Editing a minibinder against a bacterial PTS EIIA type-2 domain-containing protein

The target is a bacterial PTS EIIA type-2 domain-containing protein, or possibly one domain of it.

Target sequence: MKDTRLAACFESALFIPDLQATAARQALKEMVECLFESGRIKDKGLVLEMLTRRESLGSTGIGKGIAIPHGRSLAAPELSIVFARSAEGIDFDALDKKPVYLFFLIVAPPHDRSNIYLPVLGKIVERVKEARIRSKLMKVESFEELKKVFFPDE

Starting binder sequence: MEEFVKEFIEKNPEVFEKYNISIFPYYYNKLKDPEKRKKLFEELKKDPEKTMKELEEKFLKLDE

In silico complex, binder last:
């Protein structure tokens, strides 16, 4: 039950089951557009610029087909998550130099008043470290299935 | 995660933007012994680059 605030963040996450992007910047742009169209951010240009600068400092592709693009922006009134999947994989300059298939984009306000930013990042890593979970994520067909993978004991 | 750890990370974003800081909360929270958690945090404070590189390597070597 200690995950109630964390579960709420994932409850409002956006889901892109089939990224159309074939390149890293296009993938970030597609996810940021989703945030903007859904009313989660005030300025897609500002957020995309922030994410691009963050990636240039060191790829958020942590290996095993996973990337966790993240950062803070004044254009984000509250923490938002986009889960996105690429069946073909995208060259994201990951630590293991392999394509990325699963993206968890997190944009948060400059100050984490709810103290949820680091816990969200940690929960994603906790779930995706297991090959079985990554395989399930490649197969989910709805947001409800995605949530059950992250919080199976609901 | 203890408030002083969260504050350190938030107040030093430039130090961590080169590394996948997302991995640190996972490893920190996985340690159940408070003394081991304290040790990991002190290592992070002393040498963030070395600590984060070690955690990144450990993550890549997980057998799944």
């Amino acid at each position: 039950m200690k995950d109630t605030r964390l579960a709420a963040c994932f409850e409002s996450a956006l889901f892109i089951p089939d990224l159309q992007a074939t390149a890293a910047r296009q993938a970030l742009k597609e996810m940021v557009e989703c945030l903007f169209e859904s009313g989660r951010i005030k300025d897609k240009g500002l957020v995309l610029e922030m994410l691009t600068r963050r990636e240039s400092l060191g790829s958020t592709g942590i290996g095993k087909g996973i990337a966790i693009p993240h950062g803070r922006s004044l254009a984000a009134p509250e923490l938002s998550i986009v889960f996105a999947r690429s069946a073909e994989g995208i060259d994201f300059d990951a630590l293991d130099k392999k394509p990325v298939y699963l993206f968890f984009l997190i944009v948060a306000p400059p100050h984490d008043r709810s103290n949820i930013y680091l816990p969200v990042l940690g929960k994603i890593v906790e779930r995706v470290k297991e090959a079985r979970i990554r395989s399930k994520l490649m197969k989910v067909e709805s947001f409800e299935e995605l949530k059950k993978v992250f919080f199976p004991d609901e | 995660m203890e408030e002083f750890v969260k504050e350190f990370i938030e107040k030093n974003p430039e130090v961590f933007e080169k590394y996948n800081i997302s991995i640190f909360p996972y490893y920190y929270n996985k340690l159940k012994d408070p003394e081991k958690r304290k040790k990991l945090f002190e290592e992070l404070k002393k040498d963030p680059e070395k600590t984060m590189k070690e955690l990144e390597e450990k993550f890549l070597k997980l057998d799944e």

All structures and binding effects described here are computed predictions, and none has been measured.

The first trial makes the edit E17I in the binder's second helix, and predicted binding is weaker. In the starting design, which is the parent, E17 lies against target L57 and hydrogen bonds through its backbone to target R54. Isoleucine has the same backbone groups, but its branched side chain may fit poorly here, or the negative charge near R54 may be missed. The variant has no reliable placement on the target, so the cause stays open.

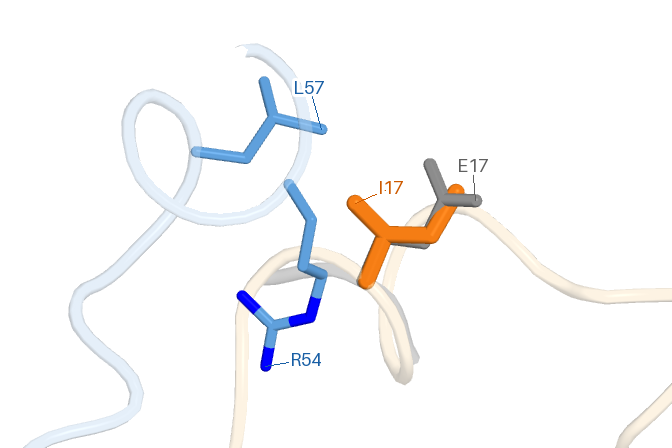
E17I beside target R54 and L57, with the old side chain in gray, the new one in orange and target residues in blue. Only one of the repeated predictions is pictured each time, with dashes for its possible hydrogen bonds; the text counts only contacts that most of the models share.

With L60Q, in the binder's fifth helix, computed binding probably goes down. Binder L60 touches target L95 and makes a backbone hydrogen bond to target K64. The variant's position on the target is uncertain, but a polar glutamine would plausibly be a poorer partner for L95 than another leucine. The parent stays as it is.

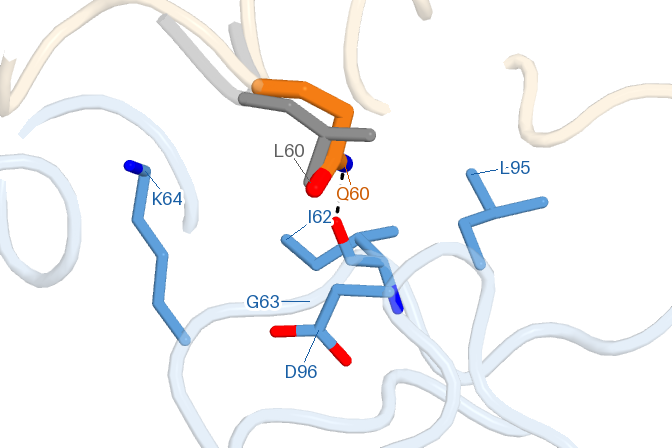
L60Q with target I62, G63, K64, L95 and D96.

E64W changes the binder's last residue, and predicted binding is much weaker. Binder E64 rests against target A131 and R134, forming a salt bridge with the arginine. Tryptophan removes the side chain's negative charge and adds a large ring system, either of which could account for the loss. No dependable model of the complex emerges, and the edit is dropped.

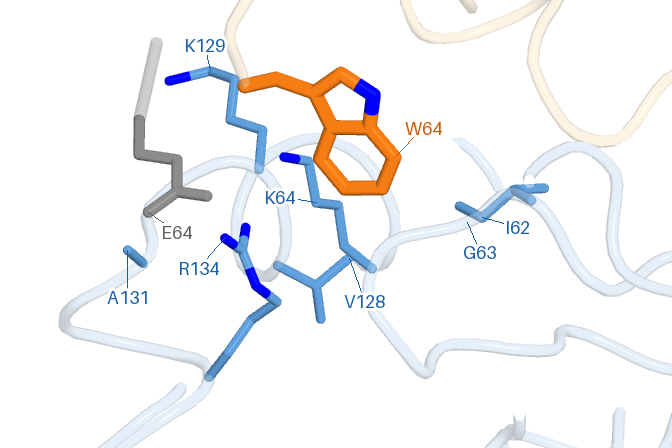
E64W near target K64, K129, A131 and R134.

At the same position, E64Y also sends computed binding sharply down. Tyrosine offers a hydroxyl for hydrogen bonding, but it cannot replace glutamate in a salt bridge with target R134, and its bound arrangement is again unresolved. Together, these trials suggest that this positively charged patch of the target prefers an acid to an aromatic ring.

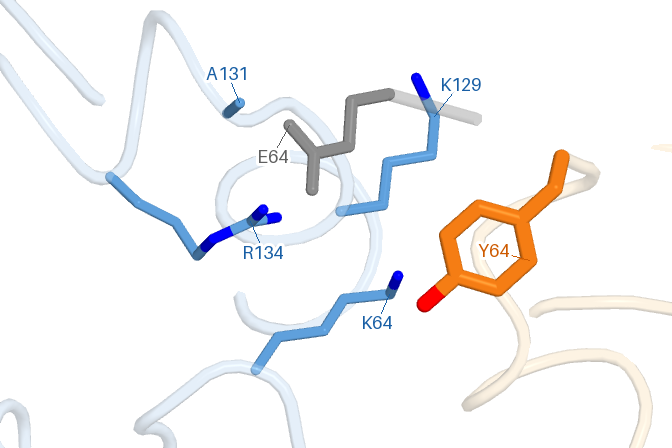
E64Y, laid onto the parent's pose, with target K64, K129, A131 and R134.

The next trial tries L60K, and predicted binding falls steeply. Lysine puts a positive charge where leucine meets target L95, close to the target's own K64. No trustworthy structure is available to show repulsion. The simplest inference covering both glutamine and lysine is that binder position 60 needs a nonpolar side chain.

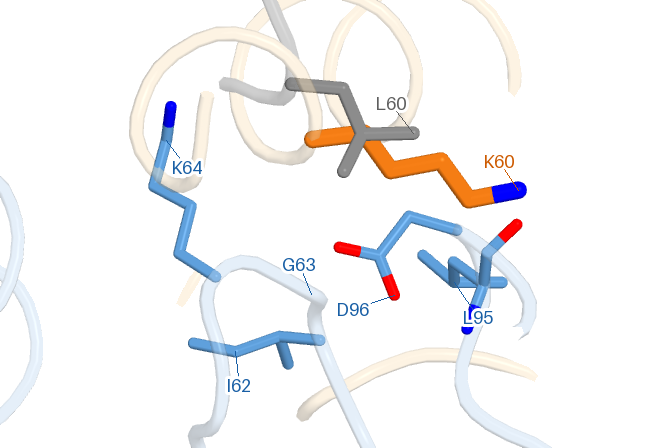
L60K, laid onto the parent's pose, with target I62, G63, K64, L95 and D96.

I23L, in the binder's third helix, makes predicted binding much stronger. The isoleucine touches target I62, whereas the leucine reaches target V125. Elsewhere, binder I21 gains contact with target L118, binder P25 meets target G122, and binder E3 hydrogen bonds to target N115. Leucine is the same size as isoleucine but branches farther from the backbone, which may let this helix settle more closely against the target's helix. This variant becomes the parent.

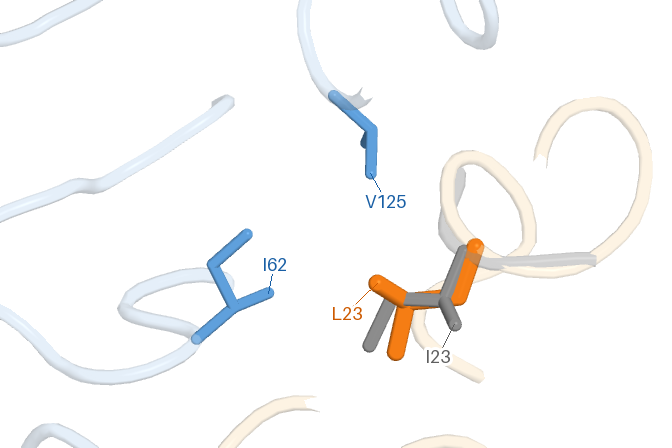
I23L with target I62 and V125.

For E10Q, in the binder's first helix, computed binding is about the same. The glutamate forms a salt bridge with target R72 and touches target L118. Glutamine keeps the L118 contact and hydrogen bonds to both R72 and target N115. These neutral bonds seem to compensate for the lost charge pair, and the parent keeps E10.

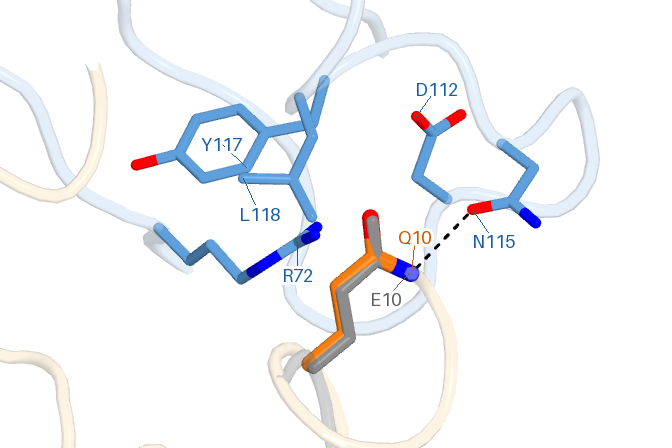
E10Q among target R72, D112, N115, Y117 and L118.

Computed binding goes up with Y26A, in the binder's third helix. The tyrosine stretches across target V125, E126 and K129, while alanine sits against target G122 and V125. Binder Y27 now reaches K129, and binder F59 adds contacts with target G63 and V128. Removing the ring apparently lets other residues move closer, showing how a smaller side chain can improve the overall fit. The parent now carries both I23L and Y26A.

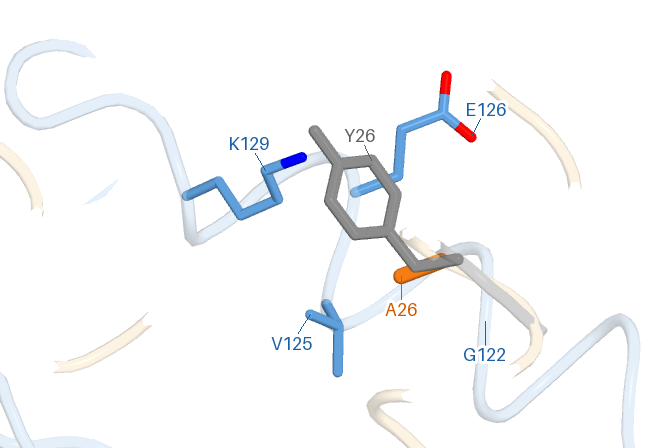
Y26A with target G122, V125, E126 and K129.

Next door, P25M leaves predicted binding far weaker. Proline nestles against target G122, whose lack of a side chain allows a close approach, while methionine touches target L118 instead. Binder L23 picks up target I62, but binder K18 leaves target L57 and binder E3 loses its hydrogen bond to target N115. Binder E10 also moves away from the like charge of target D112. The scattered changes suggest that a long, flexible side chain here shifts the whole binder. Proline stays.

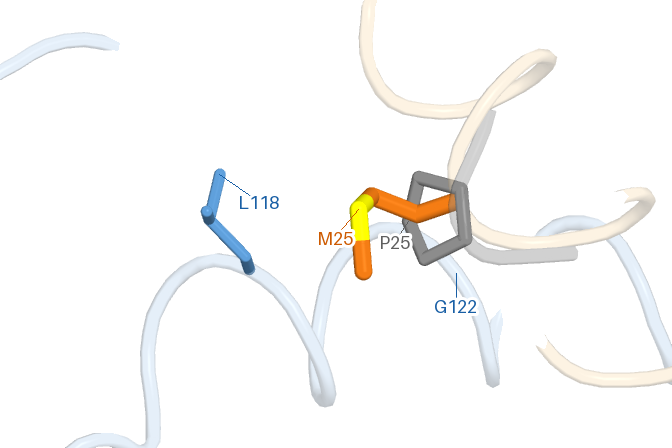
P25M with target L118 and G122.

The edit I9Y, in the binder's first helix, brings a large drop in computed binding. Both side chains touch target L118, so the difference shows up around them. Binder M1 gains contact with L118 while binder K6 loses it, and the links from binder E3 to target N115 and binder K18 to target L57 disappear. The larger ring may nudge the helix out of position, and the edit is set aside.

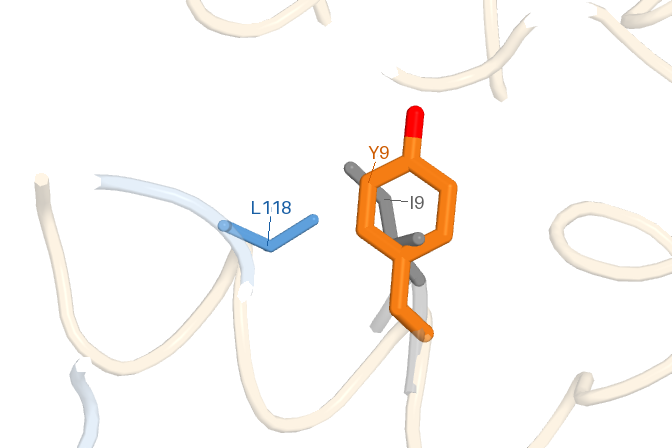
I9Y beside target L118.

Predicted binding hardly changes with V5I, also in the binder's first helix. Neither valine nor isoleucine holds a consistent contact with the target, although binder M1 comes to touch target L118. A conservative swap off the interface has little to act on, and the parent retains V5.

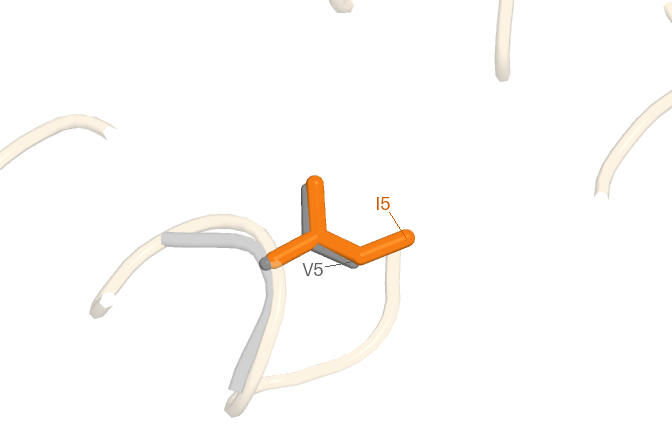
V5I, with no target residue close enough to be drawn.

When I21D is made in the binder's third helix, computed binding goes down a long way. Binder I21 makes a hydrophobic contact with target L118. Aspartate would bring a charge to that nonpolar surface, where shedding its surrounding water is costly. This is an inference from the parent, since the variant cannot be placed with confidence. Isoleucine remains.

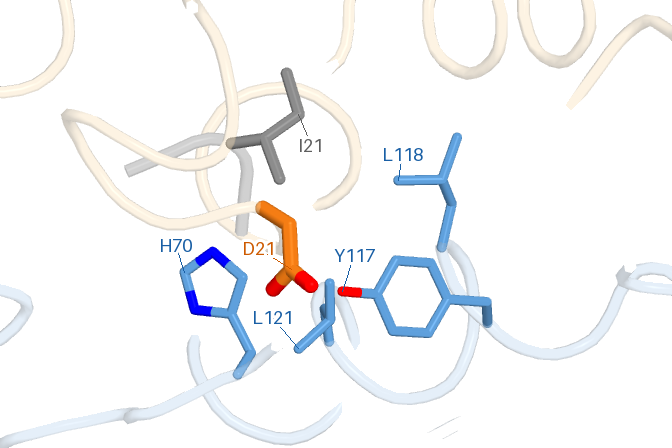
I21D, laid onto the parent's pose, with target H70, Y117, L118 and L121.

E57K reverses a charge in the binder's fifth helix, and predicted binding is essentially unchanged. Neither side chain has a lasting contact with the target. Even a drastic chemical change seems to matter little when the residue has no partner across the interface. The edit is not carried forward.

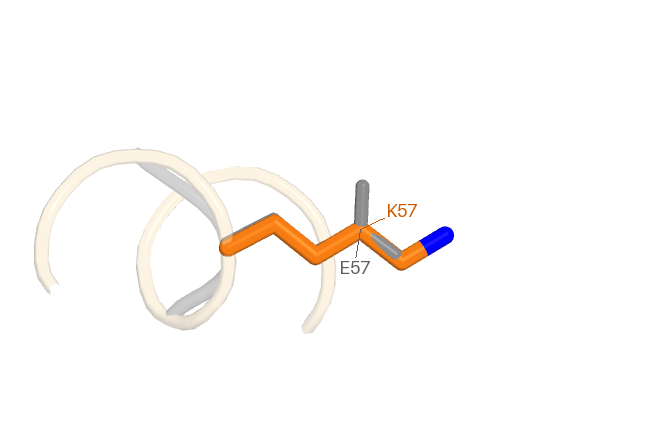
E57K, which has no target residue near enough to show.

With S22Y, in the binder's third helix, predicted binding is much weaker. Serine touches only target L121, whereas tyrosine reaches target I62, I68, H70, L121 and V125, and binder N20 gains a hydrogen bond to target R54. However, binder K6 and I21 both lose target L118, and binder E10 loses its salt bridge with target R72. The ring may act as a wedge, gaining contacts of its own while prying others apart. The parent keeps serine.

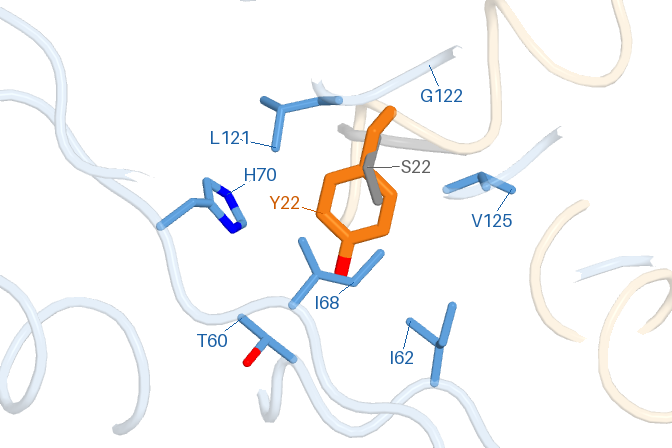
S22Y among target I62, I68, H70, L121 and V125.

E56M, in the binder's fifth helix, lowers computed binding greatly. Binder E56 lies against target L95, which might seem a natural partner for methionine, yet the variant has no well-defined binding position. The parent's contact does not explain why glutamate does better, and E56 is retained.

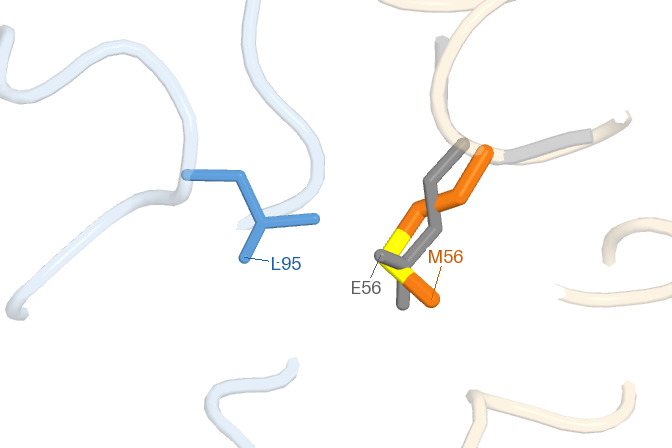
E56M beside target L95.

Predicted binding drops heavily for Y27I, in the binder's third helix. Binder Y27 rests against target K129, and an aromatic face suits both the hydrocarbon chain and the charged tip of a lysine. Isoleucine is shorter and has no ring, so it may fail to supply that contact, though the modelled complex is too uncertain to tell. Tyrosine stays.

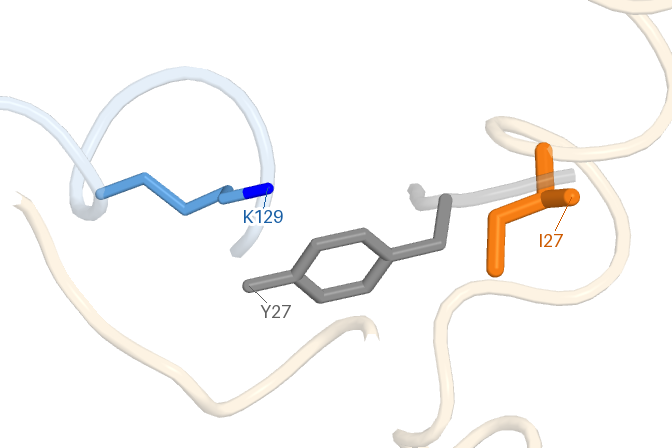
Y27I beside target K129.

E3I, near the start of the binder's first helix, leaves computed binding about level. Glutamate hydrogen bonds to target N115, which isoleucine only grazes. The bond therefore seems to contribute little, and its loss alone is unlikely to explain the outcomes of P25M and I9Y. The parent is unchanged.

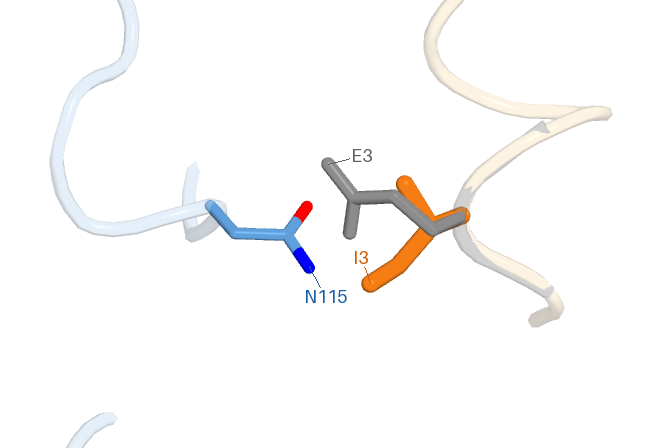
E3I beside target N115.

In the loop before the binder's third helix, N20H makes predicted binding far weaker. Histidine keeps asparagine's hydrogen bond to the backbone of target S59 and its contact with target I62, and adds target T60 and L95. Binder K30 also forms a salt bridge with target E126. Meanwhile, binder I21 loses target L118 and binder F59 loses target V128. As with S22Y, a bulkier residue seems to gain local contacts at the expense of hydrophobic packing elsewhere, and the edit is discarded.

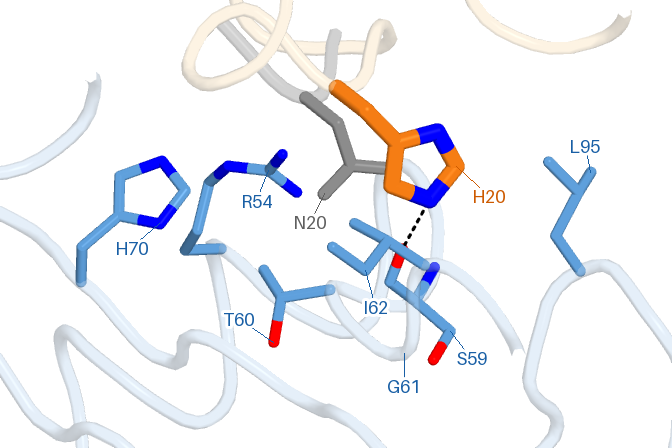
N20H with target R54, S59, T60, I62 and L95.

F59R, in the binder's fifth helix, sends computed binding steeply down. Binder F59 sits among target I62, G63, K64, V125, V128 and K129, bridging a loop and a helix. Arginine would put a positive charge into a largely nonpolar pocket flanked by lysines. That mismatch is the likely cause, although no reliable bound structure confirms it. The parent keeps phenylalanine.

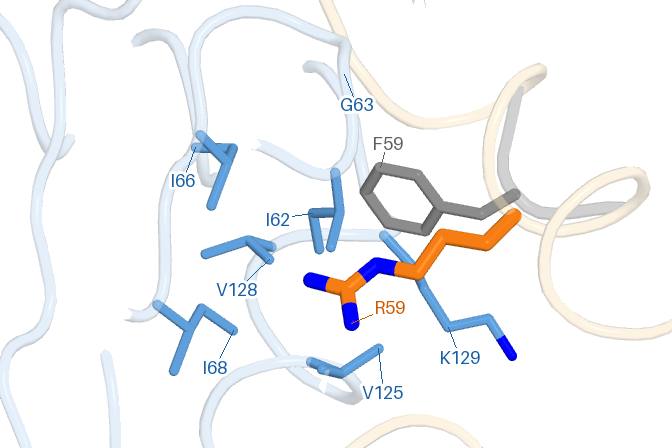
F59R, laid onto the parent's pose, with target I62, G63, V125, V128 and K129.

The best design overall is the starting binder with I23L and Y26A. Its predicted binding is much stronger than at the start, and its interface is modelled with confidence.

Final binder sequence: MEEFVKEFIEKNPEVFEKYNISLFPAYYNKLKDPEKRKKLFEELKKDPEKTMKELEEKFLKLDE

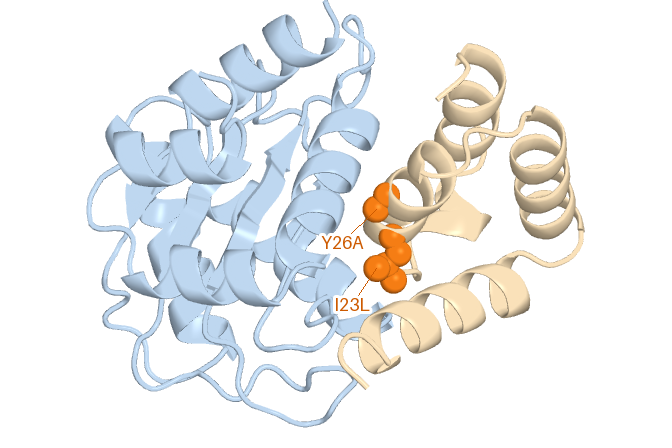
The final complex, with the target in pale blue, the binder in pale orange and the side chains that differ from the start as orange spheres.

The predictions favor a binder that fits closely along the target helix running from L118 to K129. On the binder, that means compact nonpolar residues at I9 and I21 against target L118, leucine at 23 against target V125, and small residues at S22, P25 and A26 facing target L121, G122 and V125. They also favor aromatic rings at binder Y27, beside target K129, and binder F59, in the pocket between target I62 and V128.

Around this core, the predictions favor keeping binder E17 near target R54 and L57, N20 at the backbone of target S59, and E56 and a nonpolar L60 beside target L95. An acidic binder tail appears to suit target R134, although in the final model the salt bridge comes from binder D63 rather than E64. Binder positions 3, 5, 10 and 57 tolerate the substitutions tried. The changes to avoid, by these predictions, are extra bulk at binder positions 9, 20, 22 and 25, charged residues at 21, 59 and 60, and an aromatic ring at 64.